# Mutating a nanobody against ferrous iron transport protein A

The target is ferrous iron transport protein A from an Omnitrophica bacterium: MRFRFRGNPVKNTCDNILPLAKLKVGQKGVVAYLQTANRQRLQKIMAMGILPGKTITLLQKFPSYVFQVGLSQFAVDRELAEAIILQDVDRIN

The starting binder is a nanobody (VHH): QVQLQESGGGLVQAGGSLRLSCAASGNTFRTNAMGWYRQAPGKEREFVAAITSRGSTNYADSVKGRFTISRDNAKNTVYLQMNSLKPEDTAVYYCASGLNLYWGQGTQVTVSS

The predicted pose of the binder on its target:
């Protein structure tokens, strides 16, 4: 498919899942799940209000990952940014 | 309050197959991603596979092409089909609900050479 088409690979699917660390600056996605069992990281992520269904926008990748959730911004390291898995990344991306 | 119970583990020869099940009770199963993790002795618990509420899947590189995660929302159950098993897959396998807030007690998978 698809699509459309179709000069590109299949792109416009609900399978557009990426870690926060893999977004381009300016991209956004909806929190799907967390990919870590480390309790300190889980506690940090929950303290940021990161819940299923929340939209996250990546603002910066260097020197640290900065993202926005609602009106709040957070700076995190690569390991935490890799643990937050988003879906529906820019729907069109 | 979500309770998770894994089953289907056991001893299997290398190259064999097992199917793990995770029965979930409580509310919100249908709106949560579900995942499988594993822990070998002396190692940290590691990600194996996840499936979103919409059915999209992701896998650790070490299991891609051999393991398949699926869900049956009518039964509140997540499955892990494990094919072409290797001794390196030996671990306790854990089911987790979204954001890894709820975990099962684990099921042992042992793959002999």
């Amino acid at each position: 498919m698809r699509f459309r088409f179709r000069g590109n690979p299949v792109k416009n699917t609900c399978d557009n899942i990426l870690p926060l660390a893999k977004l381009k600056v300016g991209q956004k996605g909806v929190v799907a799940y967390l990919q870590t069992a480390n309790r300190q990281r889980l506690q940090k992520i929950m303290a940021m209000g990161i819940l299923p269904g929340k939209t996250i926008t990546l603002l910066q990748k260097f020197p640290s990952y900065v993202f926005q959730v609602g009106l709040s911004q957070f700076a995190v390291d690569r390991e935490l940014a890799e643990a937050i898995i988003l879906q529906d990344v820019d729907r069109i991306n | 309050q979500v309770q998770l119970q894994e089953s289907g583990g056991g001893l299997v020869q290398a190259g064999g197959s097992l199917r793990l099940s995770c029965a979930a009770s409580g509310n919100t199963f249908r709106t949560n991603a579900m995942g499988w993790y594993r822990q070998a002795p002396g190692k940290e618990r590691e990600f194996v596979a996840a499936i979103t509420s919409r059915g999209s899947t992701n896998y650790a590189d070490s299991v891609k092409g051999r393991f398949t995660i699926s869900r049956d929302n009518a039964k509140n159950t997540v499955y892990l089909q494990m094919n072409s098993l290797k001794p390196e897959d030996t671990a306790v396998y854990y089911c987790a609900s979204g954001l890894n807030l709820y975990w099962g007690q684990g099921t042992q998978v042992t793959v002999s050479s």

The site spans a target strand (Val31 to Leu34), the following loop (Gln35 to Ala37), helical Leu42 and Met46, and the loop from Ile50 to Pro52, with acidic Asp15 and Asp88 nearby. Numbering is sequential along each chain, rather than by an antibody scheme.

All structures and binding effects here are computed estimates, untested by experiment. Each design mutates the best one so far, called the incumbent.

## 1. T52N

Binder Thr52, in CDR2, packs against target Tyr33. The binder bearing T52N is predicted to stick to the target less well than the incumbent. No reliable pose emerges. Asparagine lacks threonine's branching methyl group, which may matter beside an aromatic ring.

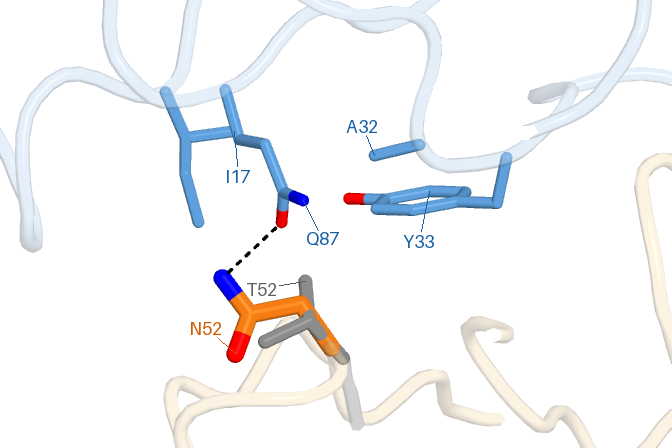
T52N near target Ile17, Ala32, Tyr33 and Gln87, with the old side chain gray, the new one orange and target residues blue. Only one of the repeated predictions is pictured each time, with dashes for its possible hydrogen bonds; the description keeps to bonds found in a majority of the models.

## 2. T52R

The same threonine on target Tyr33 becomes arginine. The T52R variant is a weaker predicted binder than the incumbent. Its placement is uncertain, but a long, charged chain plausibly cannot reproduce threonine's compact fit.

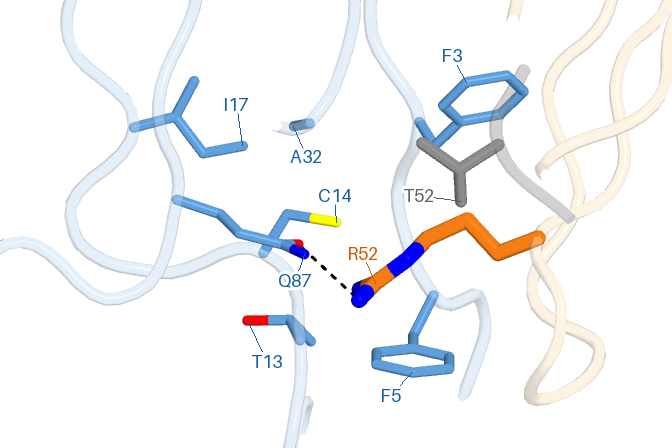
T52R with target Phe3, Phe5, Ile17 and Gln87 among its neighbors.

## 3. A33L

Binder Ala33, in CDR1, also rests on target Tyr33. In the model, A33L makes a worse binder than the incumbent. The complex has no dependable arrangement, perhaps because leucine needs more room than the ring leaves.

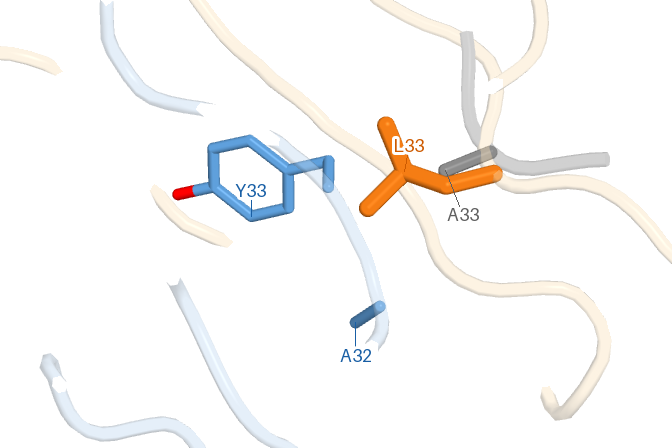
A33L beside target Ala32 and Tyr33.

## 4. N100G

Binder Asn100, in CDR3, hydrogen-bonds to the backbone of target Leu34 and Thr36 and packs on Leu42. With N100G, predicted binding is weakened relative to the incumbent. The model settles on no clear pose. Glycine removes the side-chain amide that probably anchors this loop.

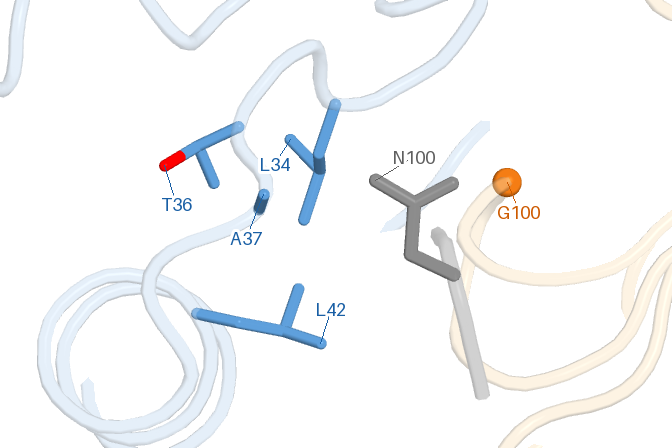
N100G near target Leu34, Thr36, Ala37 and Leu42.

## 5. G98A

Binder Gly98, in CDR3, makes no lasting contact with the target. The binder bearing G98A is predicted to stick better than the incumbent. Alanine makes no steady contact either, so contacts do not explain the gain, though it might restrain the loop. G98A is carried forward.

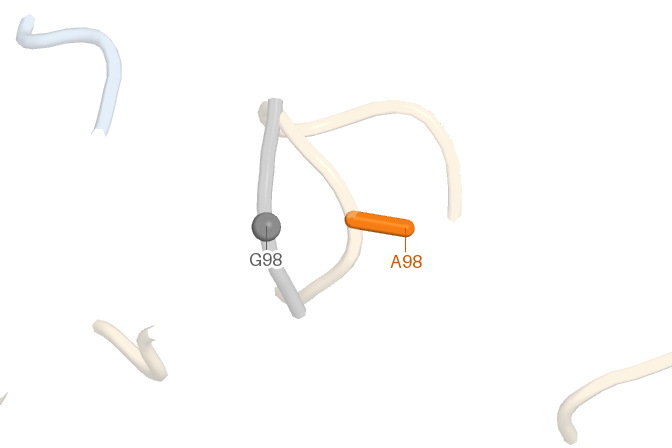
G98A, with no target residue close enough to draw.

## 6. N100Y

Tyrosine replaces binder Asn100, which bonds to the backbone of target Leu34 and Thr36 and touches Leu42. The N100Y variant is computed to bind more weakly than the incumbent. No trustworthy pose results. The large ring probably cannot offer hydrogen bonds where the short amide does.

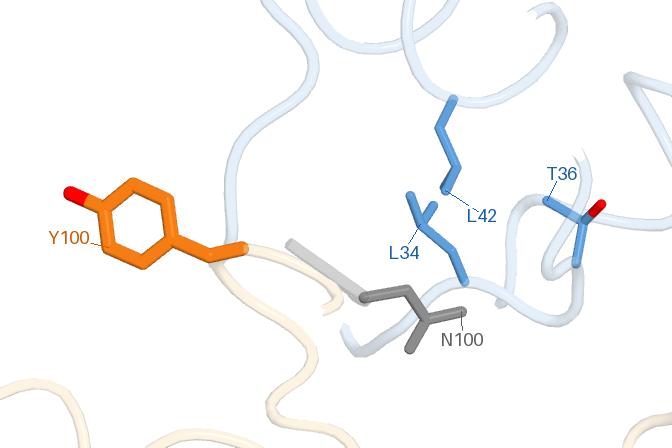
N100Y laid onto the earlier pose, near target Leu34, Thr36 and Leu42.

## 7. L101R

Binder Leu101, in CDR3, packs on target Met46. By prediction, L101R makes a far better binder than the incumbent.

Arginine keeps that packing and adds a hydrogen bond to the backbone of target Ile50. Binder Leu99 trades target Met46 for Ile50, while binder Tyr37 loses its bond to the target's Thr36 backbone. Arginine's long stem likely suits the methionine while its polar tip reaches farther than leucine can. L101R joins G98A in the incumbent.

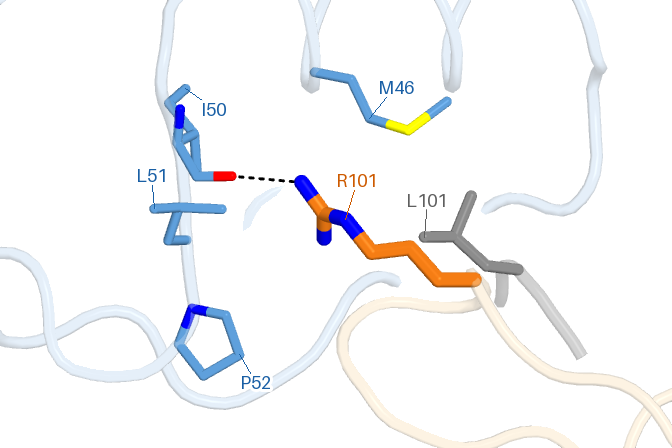
L101R beside target Met46, Ile50, Leu51 and Pro52.

## 8. N100D

Binder Asn100 now bonds to the backbone of target Thr36 and packs on Leu42. With N100D, predicted binding falls far below the incumbent's. The pose is unresolved. Aspartate is nearly the same shape, but it is charged and cannot donate a side-chain hydrogen bond, suggesting that size alone is not enough here.

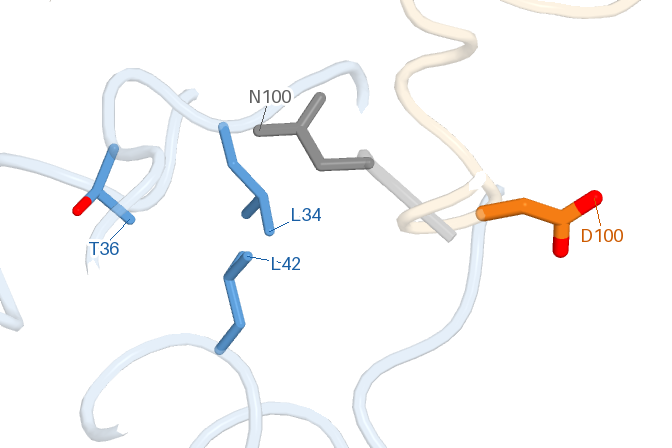
N100D laid onto the earlier pose, near target Leu34, Thr36 and Leu42.

## 9. R101S

Binder Arg101 lies against target Met46 and bonds to the Ile50 backbone. The binder bearing R101S is expected to stick far less well than the incumbent.

Serine only grazes Met46 and makes no bond to Ile50. Binder Leu99 also loses target Ile50, although binder Tyr37 regains its bond to target Thr36. Serine is polar but seems too short.

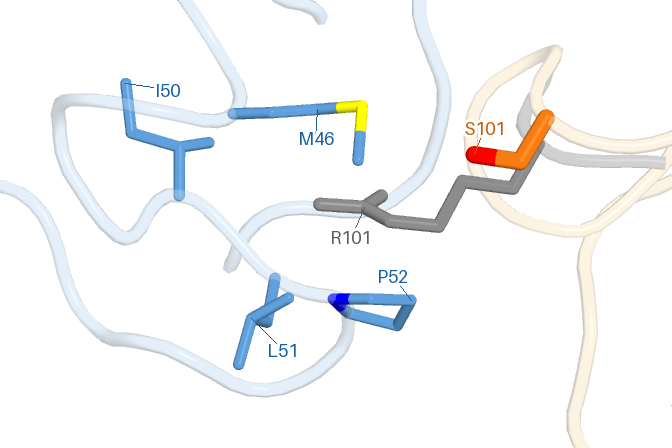
R101S near target Met46, Ile50, Leu51 and Pro52.

## 10. L99K

Binder Leu99, in CDR3, nestles among target Val31, Tyr33, Leu34, Ile50, Leu51 and Pro52. The L99K variant is a far weaker predicted binder than the incumbent.

The pose shifts, leaving lysine without a steady contact. Binder Asn32 and the Ala33 backbone bond to target Gln87, but binder Tyr37 and Arg45 stop packing on target Ala37, and binder Lys43 approaches the like charge of target Arg39. The hydrophobic pocket probably rejects a charged group.

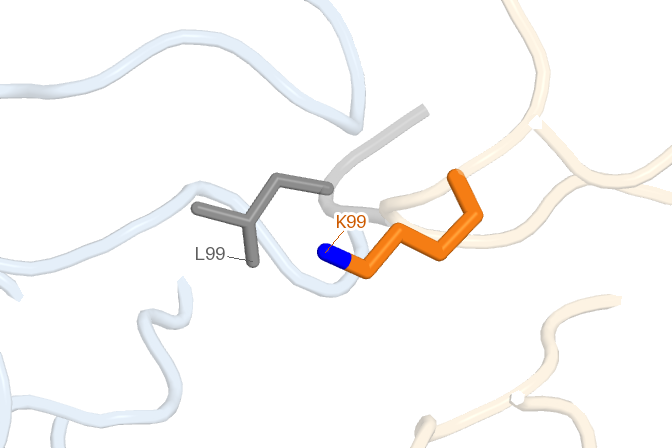
L99K with the old binder laid onto the new pose and no target residue close enough to draw.

## 11. L99F

Phenylalanine replaces binder Leu99 in the same hydrophobic pocket. In the model, L99F makes a far worse binder than the incumbent.

The ring keeps leucine's partners and adds target Met46, and binder Tyr37 and Asn100 gain bonds to the target backbone. However, binder Phe47 loses target Tyr33, and binder Arg54 stops packing on target Asp15. These contacts do not readily explain so large a drop; the rigid ring may simply fit less well.

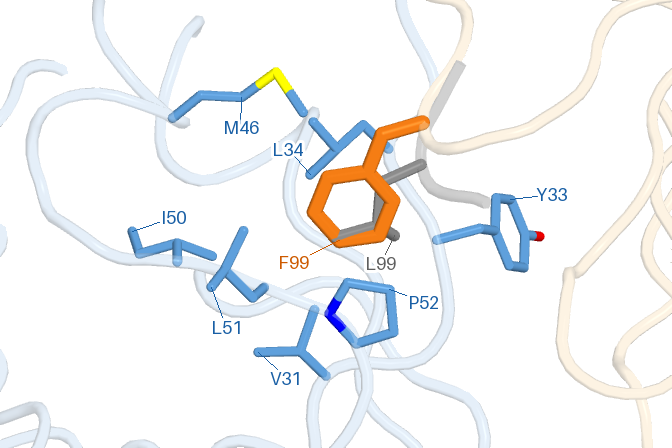
L99F among target Val31, Tyr33, Leu34, Met46, Ile50, Leu51 and Pro52.

## 12. A50V

Binder Ala50, in CDR2, packs on target Tyr33. With A50V, predicted binding improves on the incumbent.

Valine keeps the contact, and its extra methyl groups may fill the space beside the ring more snugly. Binder Phe47 loses target Tyr33, while binder Tyr37 recovers its bond to the target's Thr36 backbone. A50V is kept alongside G98A and L101R.

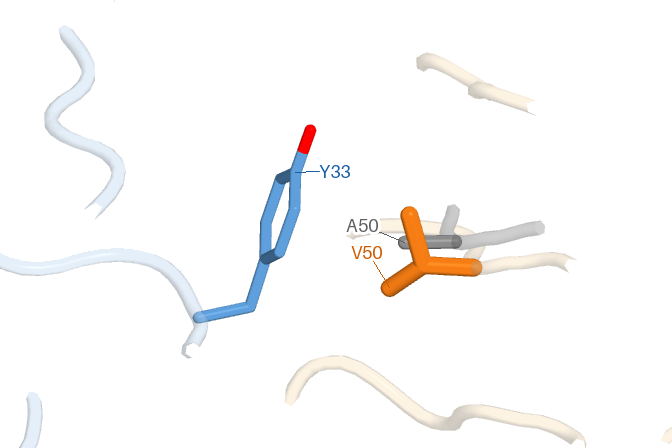
A50V beside target Tyr33.

## 13. T52Q

Binder Thr52, still against target Tyr33, becomes glutamine. The binder bearing T52Q is predicted to stick far less well than the incumbent. No convincing pose is found. Like asparagine and arginine, glutamine is longer and more polar, which suggests that threonine's short, branched shape matters.

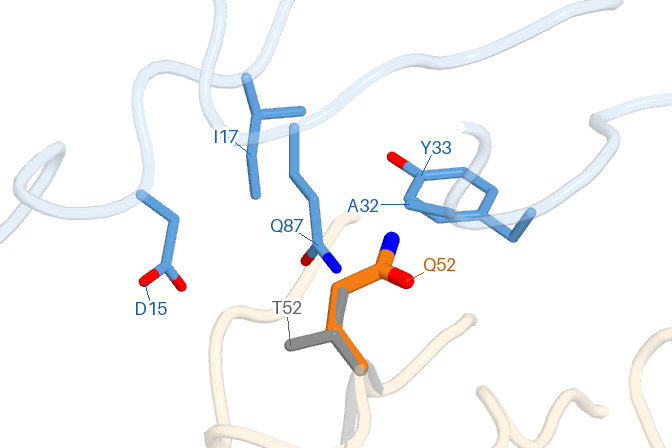
T52Q laid onto the earlier pose, near target Asp15, Ile17, Ala32, Tyr33 and Gln87.

## 14. N100F

Phenylalanine replaces binder Asn100, which contacts the target's Thr36 backbone and Leu42. The N100F variant is computed to be a far weaker binder than the incumbent. Its position on the target is uncertain. Glycine, tyrosine, aspartate and phenylalanine all lack asparagine's small, neutral amide, the likely requirement here.

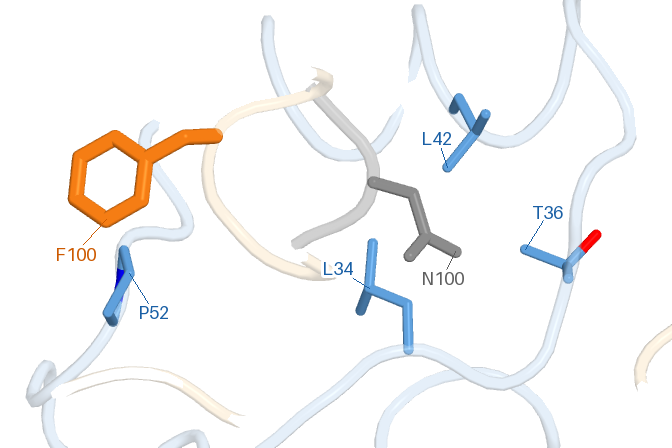
N100F laid onto the earlier pose, near target Leu34, Thr36, Leu42 and Pro52.

## 15. S56D

Binder Ser56, in CDR2, hydrogen-bonds to target Asp15. By prediction, S56D makes a far worse binder than the incumbent. The model gives no reliable complex. Replacing a hydroxyl donor with a carboxylate presumably turns attraction to Asp15 into repulsion.

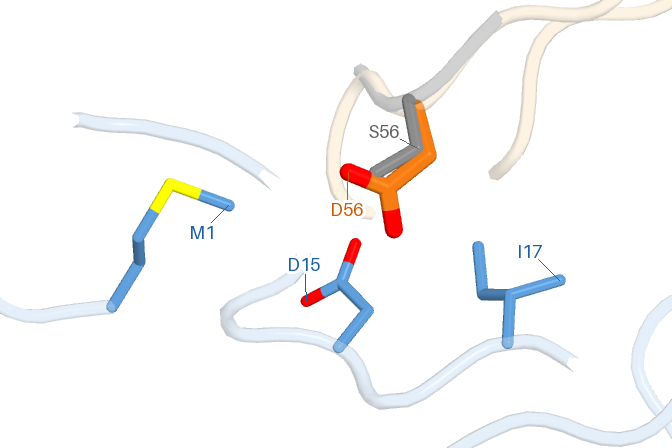
S56D laid onto the earlier pose, near target Met1, Asp15 and Ile17.

## 16. R101L

Binder Arg101 packs on target Met46, with no steady Ile50 bond in the present incumbent. With R101L, which restores the starting residue, predicted binding is greatly weakened relative to the incumbent.

Leucine scarcely reaches Met46. Binder Asn100 gains a bond to the target's Leu34 backbone, but binder Arg54 loses its salt bridge to target Asp15. Arginine's advantage over both leucine and serine may therefore owe more to its reach than to one hydrogen bond.

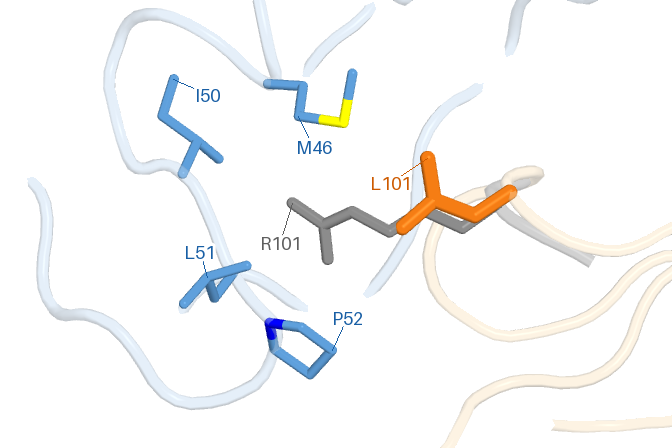
R101L near target Met46, Ile50, Leu51 and Pro52.

## 17. S56E

Glutamate replaces binder Ser56, the hydrogen-bond partner of target Asp15. The binder bearing S56E is expected to stick far less well than the incumbent. Its pose remains undetermined. As with aspartate, a negative charge facing Asp15 is the likely problem, and extra length does not relieve it.

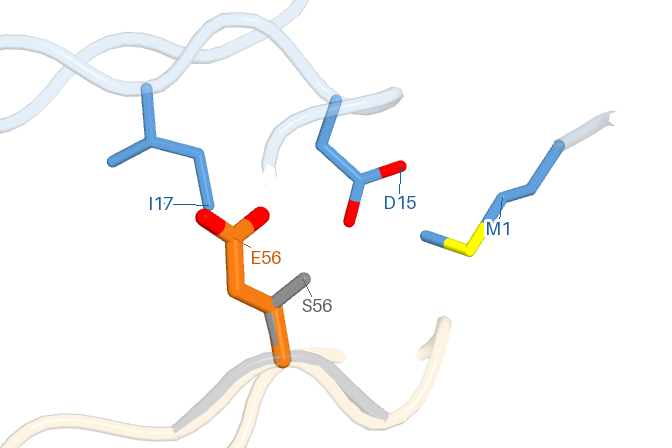
S56E laid onto the earlier pose, near target Met1, Asp15 and Ile17.

## What this target wants

The best design overall carries A50V/G98A/L101R: QVQLQESGGGLVQAGGSLRLSCAASGNTFRTNAMGWYRQAPGKEREFVAVITSRGSTNYADSVKGRFTISRDNAKNTVYLQMNSLKPEDTAVYYCASALNRYWGQGTQVTVSS

It is predicted to bind far better than the starting nanobody, and its modeled interface is well defined.

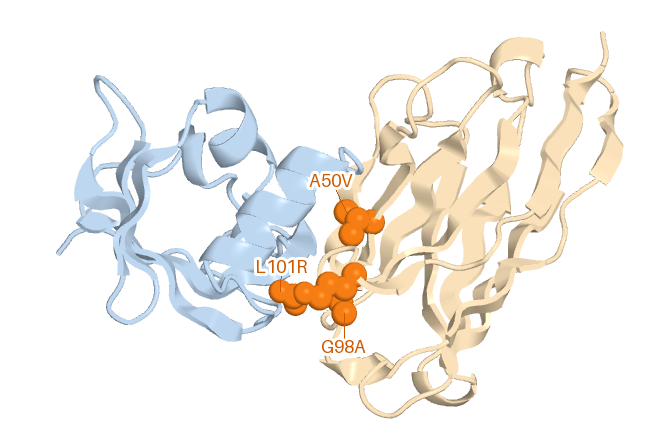
The final complex, with the target pale blue, the binder pale orange and the side chains changed by A50V/G98A/L101R as orange spheres.

In CDR3, the predictions favor leucine at 99 for the target's hydrophobic pocket, asparagine at 100 for the Thr36 backbone and Leu42, and a long arginine at 101 against Met46. Alanine is preferred to glycine at 98, without any steady contact.

Around target Tyr33, they favor compact binder side chains: Ala33, Val50 and Thr52. Binder Ser56 hydrogen-bonds to target Asp15, and binder Arg54 forms salt bridges with Asp15 and Asp88. The target loop from Gln35 to Ala37 is held by binder Tyr37, Arg45, Phe47, Asn58 and Trp103, although these and Arg54 are never varied.

The predictions argue against acids at binder position 56, longer polar side chains at 52, leucine at 33, lysine or phenylalanine at 99, losing the amide at 100, and leucine or serine at 101.